The target is a GAF domain-containing protein from Pseudonocardia halophobica. Every structure and binding effect described here is a computer prediction, not a measurement.

Target sequence: MRGRVGELAATRAWLRTRVDNQVDRTLRTLLSSTTETLAVASATAASVRMLSEDDALLLPVAAHHPDPHLRSKIASVMDRTAPRPRSGIWRPVVDCRRAVRLRIDRDRLPPEASPEQREFLLHYPLTAMLGVPLEHEGRLVGGASLVRFSVDMAFTDDDEALLYDFAARVAPLLGILRQVSARTTSGP

The starting design is a 65-residue minibinder: MKKLFRFLDTLYIVLKLIAKNPEKYAELFPKTVEKFVKIRKESDEDDVKEKFDKLLEEFEKEIKK

Predicted starting complex, target first:
């Protein structure tokens, strides 16, 4: 049965895709703005990453550093998709749903760092990382992090509580984004 | 951070309501987000709750039409 029925079905599918694309763009813009607010408020870099719908990939969603000179350099690393087994220093968050706090010494890199993370750490003076899981409706949907460069200060319990409060609000938005992105990844 | 968290809490309620009414998604979603963003930028921390609550109330009436 081709003709009018097929044309209506194709039109409805196209309209749904347009709406999903609009939601995707709007949510990514919102997450970027909210991540920027977190980064500025904490005087650190901040990032949000999302698990793909099949849980196999750790996808970049948003990242920000208040220092413009570092921001562009961080973007090249923060915009990378990683297979989940290569999550490196993110493993406690993505494999165990636990917070991670690291002090990072350039001369003694974390052994769990992925090859990509090791390359970044050799070139940039990242000194501390704090990450927490993003969980929504009993499912892990991603991770959020704060990262310090050049300043040798450990993250505190107050920092972690703030990041968990942020995570609680961001995780539901990622739940929507994950579904929408899965429907639109094969098309434009 | 109080203002950001109020923004996100209220916006999520709106997004859930829009998701239940997909015919209104294309028209209402970007306009509603724009209004929330404007309130967040222009209002003091003490004023945002009332303005967000009012916007949520207006939105709930709109989607029931």

The binder lays two helices against a mostly helical face of the target. At the N-terminus, binder M1 rests on target L38, A41 and L162. In the first helix, binder F5 lies against target L162, D165, F166 and R169, and binder D9 forms a salt bridge with that arginine. Binder L4, F7, L8 and L11 line the target's stretch from L30 to T37, while binder Y12 and L15 meet target I176. In the second helix, binder Y25, F29 and V33 follow the target from V19 to L30, and binder R40 hydrogen-bonds to target T37.

Each step mutates the baseline, meaning the best design so far, and is compared with it.

## Step 1: V37I

What is the predicted effect of V37I on binding?

Result: None. Binder V37, in the second helix, only grazes target L30. Isoleucine adds a carbon but makes no lasting contact with the target, so the position seems too peripheral for this small change to matter. The baseline stays.

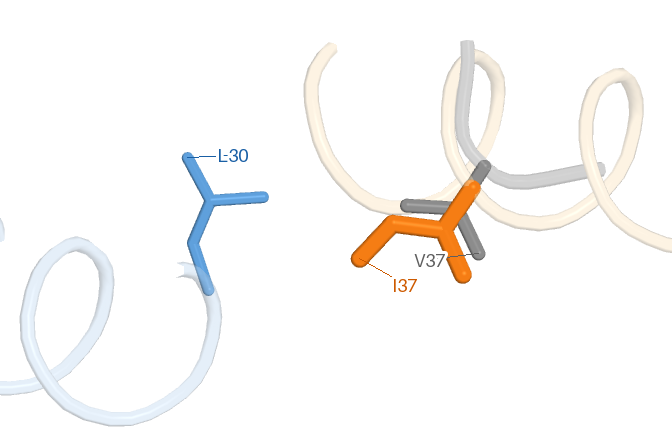
V37I beside target L30, with the old side chain in gray, the new one in orange and target residues in blue. Each close-up shows one of several predicted models, with close polar atoms joined by dashes; some don't hold up in repeat predictions, and the text doesn't count them.

## Step 2: F29L

Would F29L strengthen the binder's grip on the target?

Result: Yes, it is predicted to strengthen binding. In the second helix, leucine sits against target V23 and T26, just as phenylalanine did. Elsewhere, binder L4 picks up target F166, and binder R40 loses its hydrogen bond to target T37. These shifts do not clearly explain the gain, though a compact aliphatic side chain may fit these small neighbors more easily than a rigid ring. F29L joins the baseline.

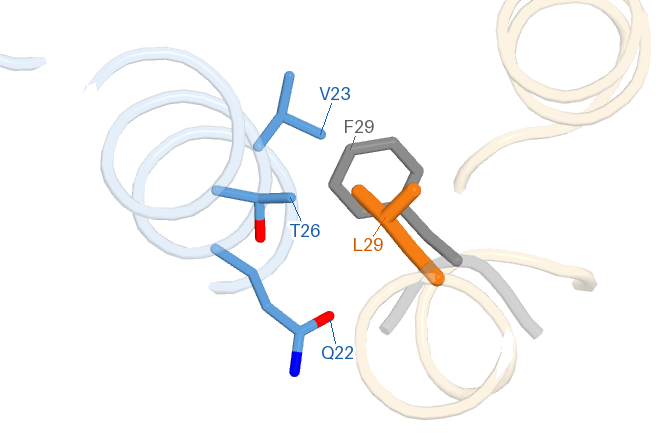
F29L with target Q22, V23 and T26.

## Step 3: A19M

Claim: the A19M variant and the baseline bind about equally. True or false?

Result: False; the variant is predicted to bind better. Binder A19, late in the first helix, has no stable contact with the target. Methionine reaches both target V23 and I176, and its long, flexible, nonpolar side chain plausibly fills hydrophobic space that alanine leaves open. Binder E23 also comes to rest on target L15. The baseline now carries F29L+A19M.

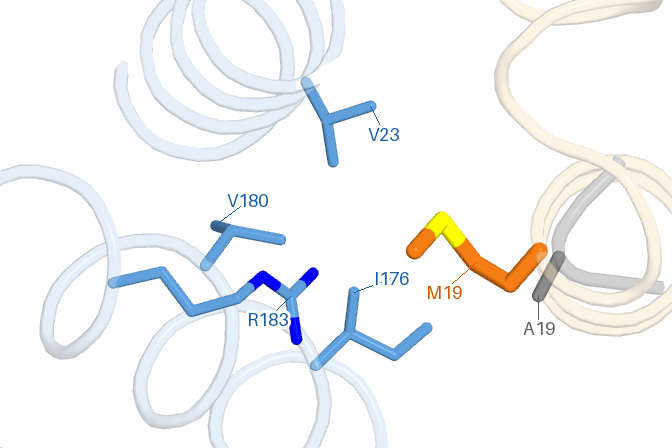
A19M with target V23, I176, V180 and R183.

## Step 4: Y12E

Is Y12E a gain-of-affinity mutation?

Result: No, it reduces predicted affinity. The ring of binder Y12 covers target P172 and I176, whereas glutamate touches only P172. The likely cost is trading a broad aromatic surface for a charge beside a nonpolar patch. Binder R40 gains hydrogen bonds to target S33 and T37, but they do not make up the difference. Tyrosine stays.

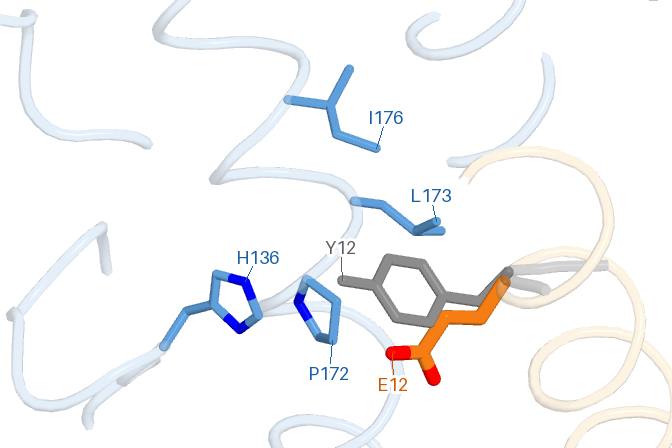
Y12E with target H136, P172, L173 and I176.

## Step 5: M1S+L11I

Is the M1S+L11I variant a stronger binder?

Result: No, it is expected to bind about as well. Binder M1 lies on target L38, A41 and L162, and the short serine merely brushes L162. Isoleucine at binder position 11 keeps leucine's contact with target L30.

Binder M19 loses target V23 and I176, while binder L4 and L8 gain target F166 and binder F7 gains target T34. These changes may offset one another. Neither mutation is kept.

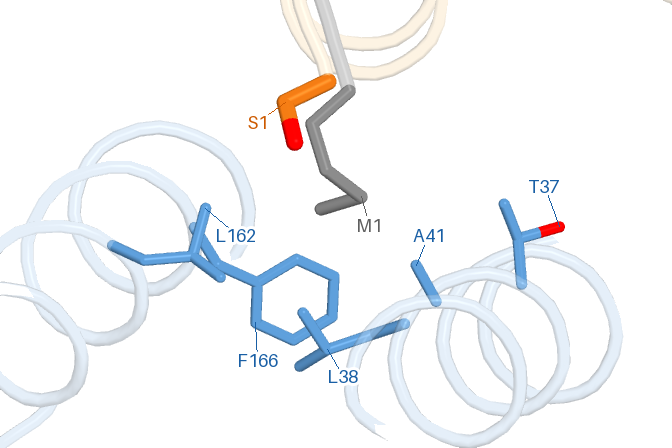
M1S with target T37, L38, A41, L162 and F166.

## Step 6: M1N+L4I

What does M1N+L4I do to predicted binding?

Result: Decline. The drop is large. Asparagine at binder position 1 gives up target L38 and only skims A41 and L162. Isoleucine at position 4 keeps leucine's contacts with target T34 and T37 and adds F166. Farther away, binder M19 loses target I176, binder A26 loses target V19, and binder L29 loses target T26.

Losing methionine is an incomplete explanation, since the variant with serine holds up. The distant changes suggest that the binder sits differently, but neither mutation can be singled out. Both are dropped.

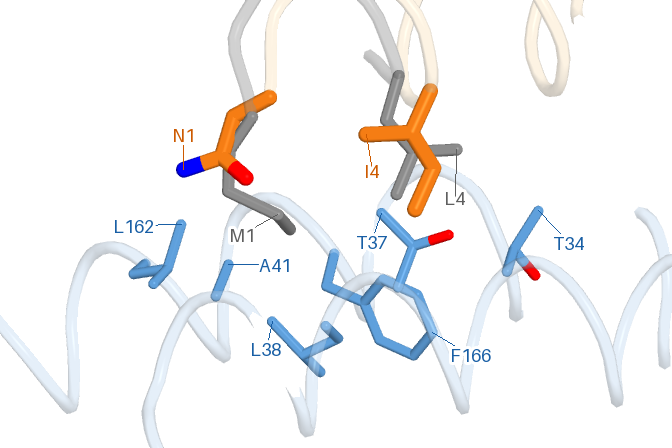
M1N+L4I with target T34, T37, L38, A41, L162 and F166.

## Step 7: M1I+Y12M

Would M1I+Y12M tighten the binder's hold on the target?

Result: No, it weakens the modelled grip. Isoleucine at binder position 1 retains target L38 and L162 but misses A41. Methionine at position 12 touches target P172 and loses I176, and binder D9 no longer packs against target R169.

The loss of I176 echoes Y12E and hints that a nonpolar chain cannot simply replace the ring, although M1I may also contribute. The baseline is unchanged.

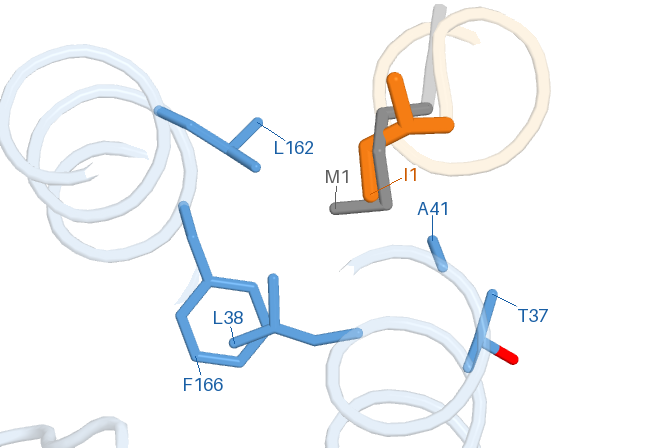
M1I with target T37, L38, A41, L162 and F166.

## Step 8: F5Y

Claim: F5Y leaves binding about where it is. True or false?

Result: False; the variant is predicted to bind worse. Tyrosine keeps binder F5's contacts with target F166 and R169 and hydrogen-bonds to the backbone of F166, but it loses L162 and D165. Next to it, binder M1 comes away from target A41 and L162.

Accommodating the hydroxyl may pull the ring out of its seat, costing more in packing than the hydrogen bond returns. Phenylalanine stays.

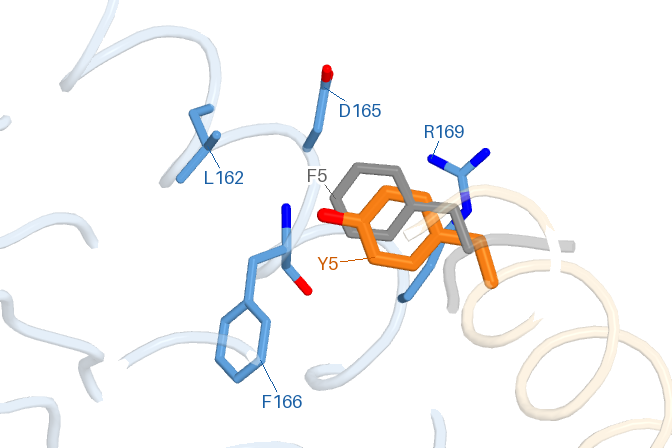
F5Y with target L162, D165, F166 and R169.

## Step 9: E23Q

Does E23Q bring a gain in affinity?

Result: No, computed affinity is essentially unchanged. Binder E23, early in the second helix, forms a salt bridge with target R12 and leans on target L15. Neutral glutamine gives up both and settles against target R16. Salt bridges at the edge of an interface compete with water, which may be why this one is dispensable. The baseline keeps E23.

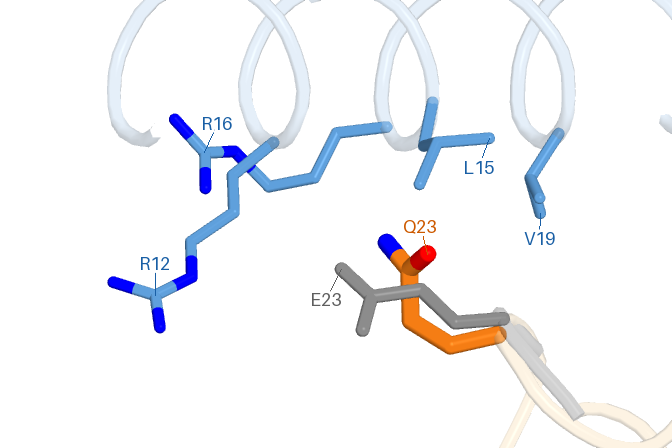
E23Q with target R12, L15, R16 and V19.

## Step 10: F7Y+L15Y

Does F7Y+L15Y make a stronger binder?

Result: No, it is predicted to be a far weaker one. In the baseline, binder F7 rests on target L30 and binder L15 on target L27. The variant cannot be placed reliably on the target, so its new contacts are unknown. Both mutations bring a hydroxyl toward nonpolar surface, and L15Y adds bulk as well. Either could be disruptive, and neither is kept.

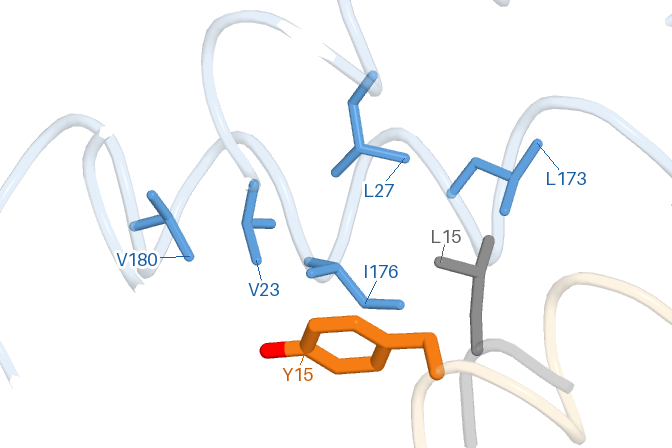
L15Y with target V23, L27, L173, I176 and V180.

## Step 11: F5W

Give a verdict on the predicted binding consequence of F5W.

Result: None. Tryptophan meets target L162, D165, F166 and R169, as binder F5 does. Binder M1 loses target A41 and binder V33 loses target T26, at no evident cost. The site apparently has room for a larger ring, so tyrosine's trouble more likely comes from its hydroxyl than from its size. The baseline retains F5.

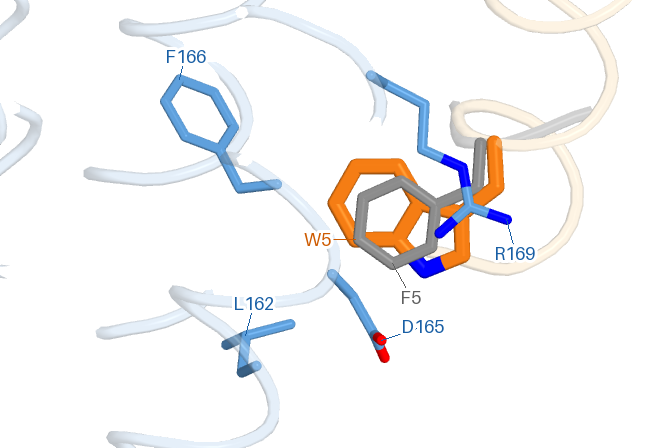
F5W with target L162, D165, F166 and R169.

## Step 12: L4G

Would L4G strengthen the binder's grip?

Result: No, predicted binding stays roughly where it is. Binder L4 lies against target T34 and T37, and glycine has no side chain to do the same. Binder F5, however, gains target T34 and L38 while leaving L162, and binder L8 reaches target L173. These neighbors may compensate for the missing leucine. L4G is not carried forward.

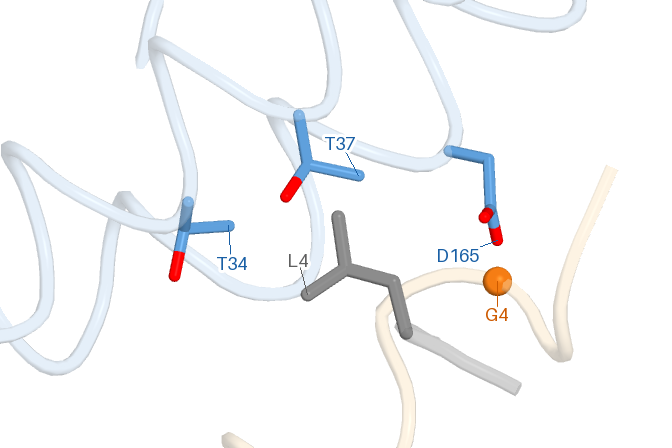
L4G with target T34, T37 and D165.

## Step 13: L8F

Claim: the L8F variant and the baseline hold the target about equally well. True or false?

Result: False; the variant is predicted to bind far worse. Binder L8 touches target R169, and phenylalanine extends this to T34, V170 and L173. Meanwhile, binder M1 loses target A41, binder F5 loses target L162, and binder D9 stops packing on target R169.

The ring may act as a wedge, making contacts of its own while unseating the start of the helix. Touching more residues need not mean fitting better. Leucine stays.

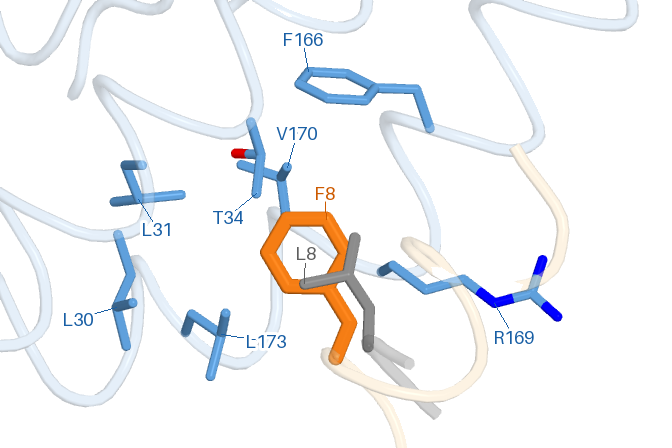
L8F with target L30, L31, T34, F166, R169, V170 and L173.

## Step 14: L4T+P22L

Does L4T+P22L raise affinity?

Result: No, it sharply reduces predicted affinity. In the baseline, binder L4 contacts target T34 and T37, and binder P22 contacts target V19. No trustworthy bound arrangement emerges for the variant.

Proline at the start of the second helix may help set the turn between the helices. The tolerance of L4G casts suspicion on P22L, but branched threonine could cause problems that glycine does not, so the cause stays open. Both mutations are dropped.

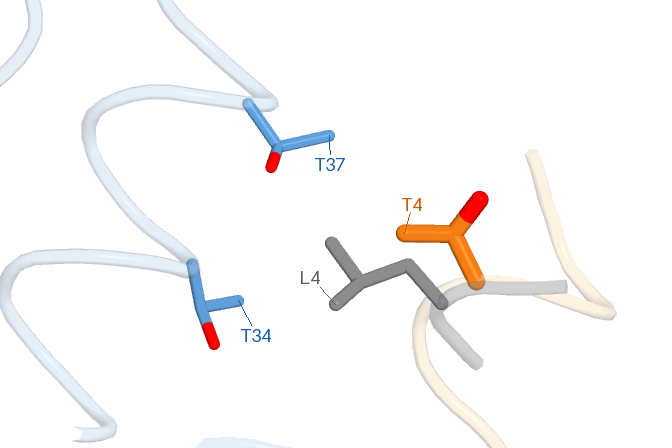
L4T with target T34 and T37.

## Step 15: E27D+P30E

Is the E27D+P30E variant a stronger binder?

Result: Yes, it is predicted to be stronger. Both positions lie in the binder's second helix, facing target Q22. Binder E27 hardly reaches that glutamine, and binder P30 simply rests against it. After mutation, D27 and E30 each hydrogen-bond to it. Binder A26 moves from target V19 to Q22, binder V33 gains target T29, and binder Y12 hydrogen-bonds to target H136.

Carboxylates are good acceptors for a glutamine's amide hydrogens, and removing a proline may also steady the helix. The credit belongs to the pair, and both mutations join the baseline.

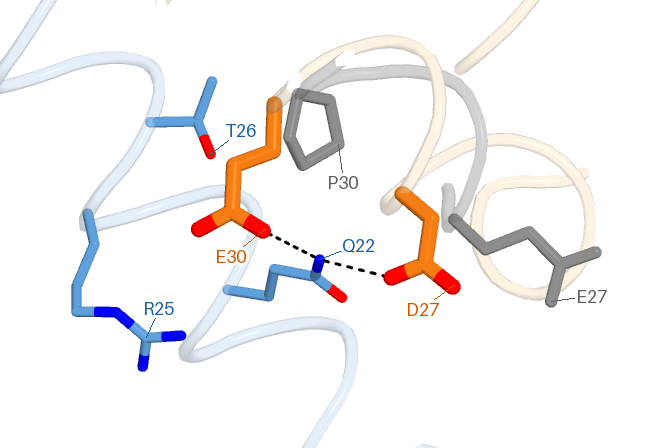
E27D+P30E with target Q22, R25 and T26.

## The best design

The best design carries A19M+E27D+F29L+P30E. It is predicted to bind far better than the starting design, and its interface is modelled with confidence.

Final sequence: MKKLFRFLDTLYIVLKLIMKNPEKYADLLEKTVEKFVKIRKESDEDDVKEKFDKLLEEFEKEIKK

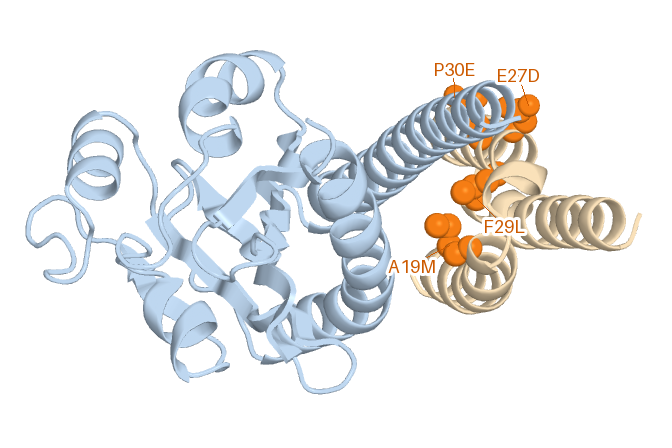
The final complex, with the target in pale blue, the binder in pale orange and the side chains that differ from the start as orange spheres.

## What this target wants

The predictions favor a well-fitted hydrophobic face on the binder's first helix. Position 5 suits phenylalanine or tryptophan against target L162, D165, F166 and R169, with binder D9 pairing with that arginine. Position 8 does better with leucine than with phenylalanine. Position 12 favors tyrosine, which covers target P172 and I176 and can hydrogen-bond to H136. At position 19, methionine spans target V23 and I176. Binder L11 and L15 complete this face against target L30 and I176.

On the second helix, the predictions favor leucine at position 29, by target T26, and the acidic pair D27 and E30, facing target Q22. Binder V33 and F36 cover target L30, and binder R40 links to target S33, E36 and T37. Positions 1, 4, 23 and 37 each accept at least one alternative with little predicted effect.

The predictions argue against tyrosine at position 5, phenylalanine at position 8 and glutamate at position 12. They also disfavor M1N+L4I, M1I+Y12M, F7Y+L15Y and L4T+P22L, though only as pairs. A new contact or hydrogen bond appears most useful when the rest of the interface can stay seated around it.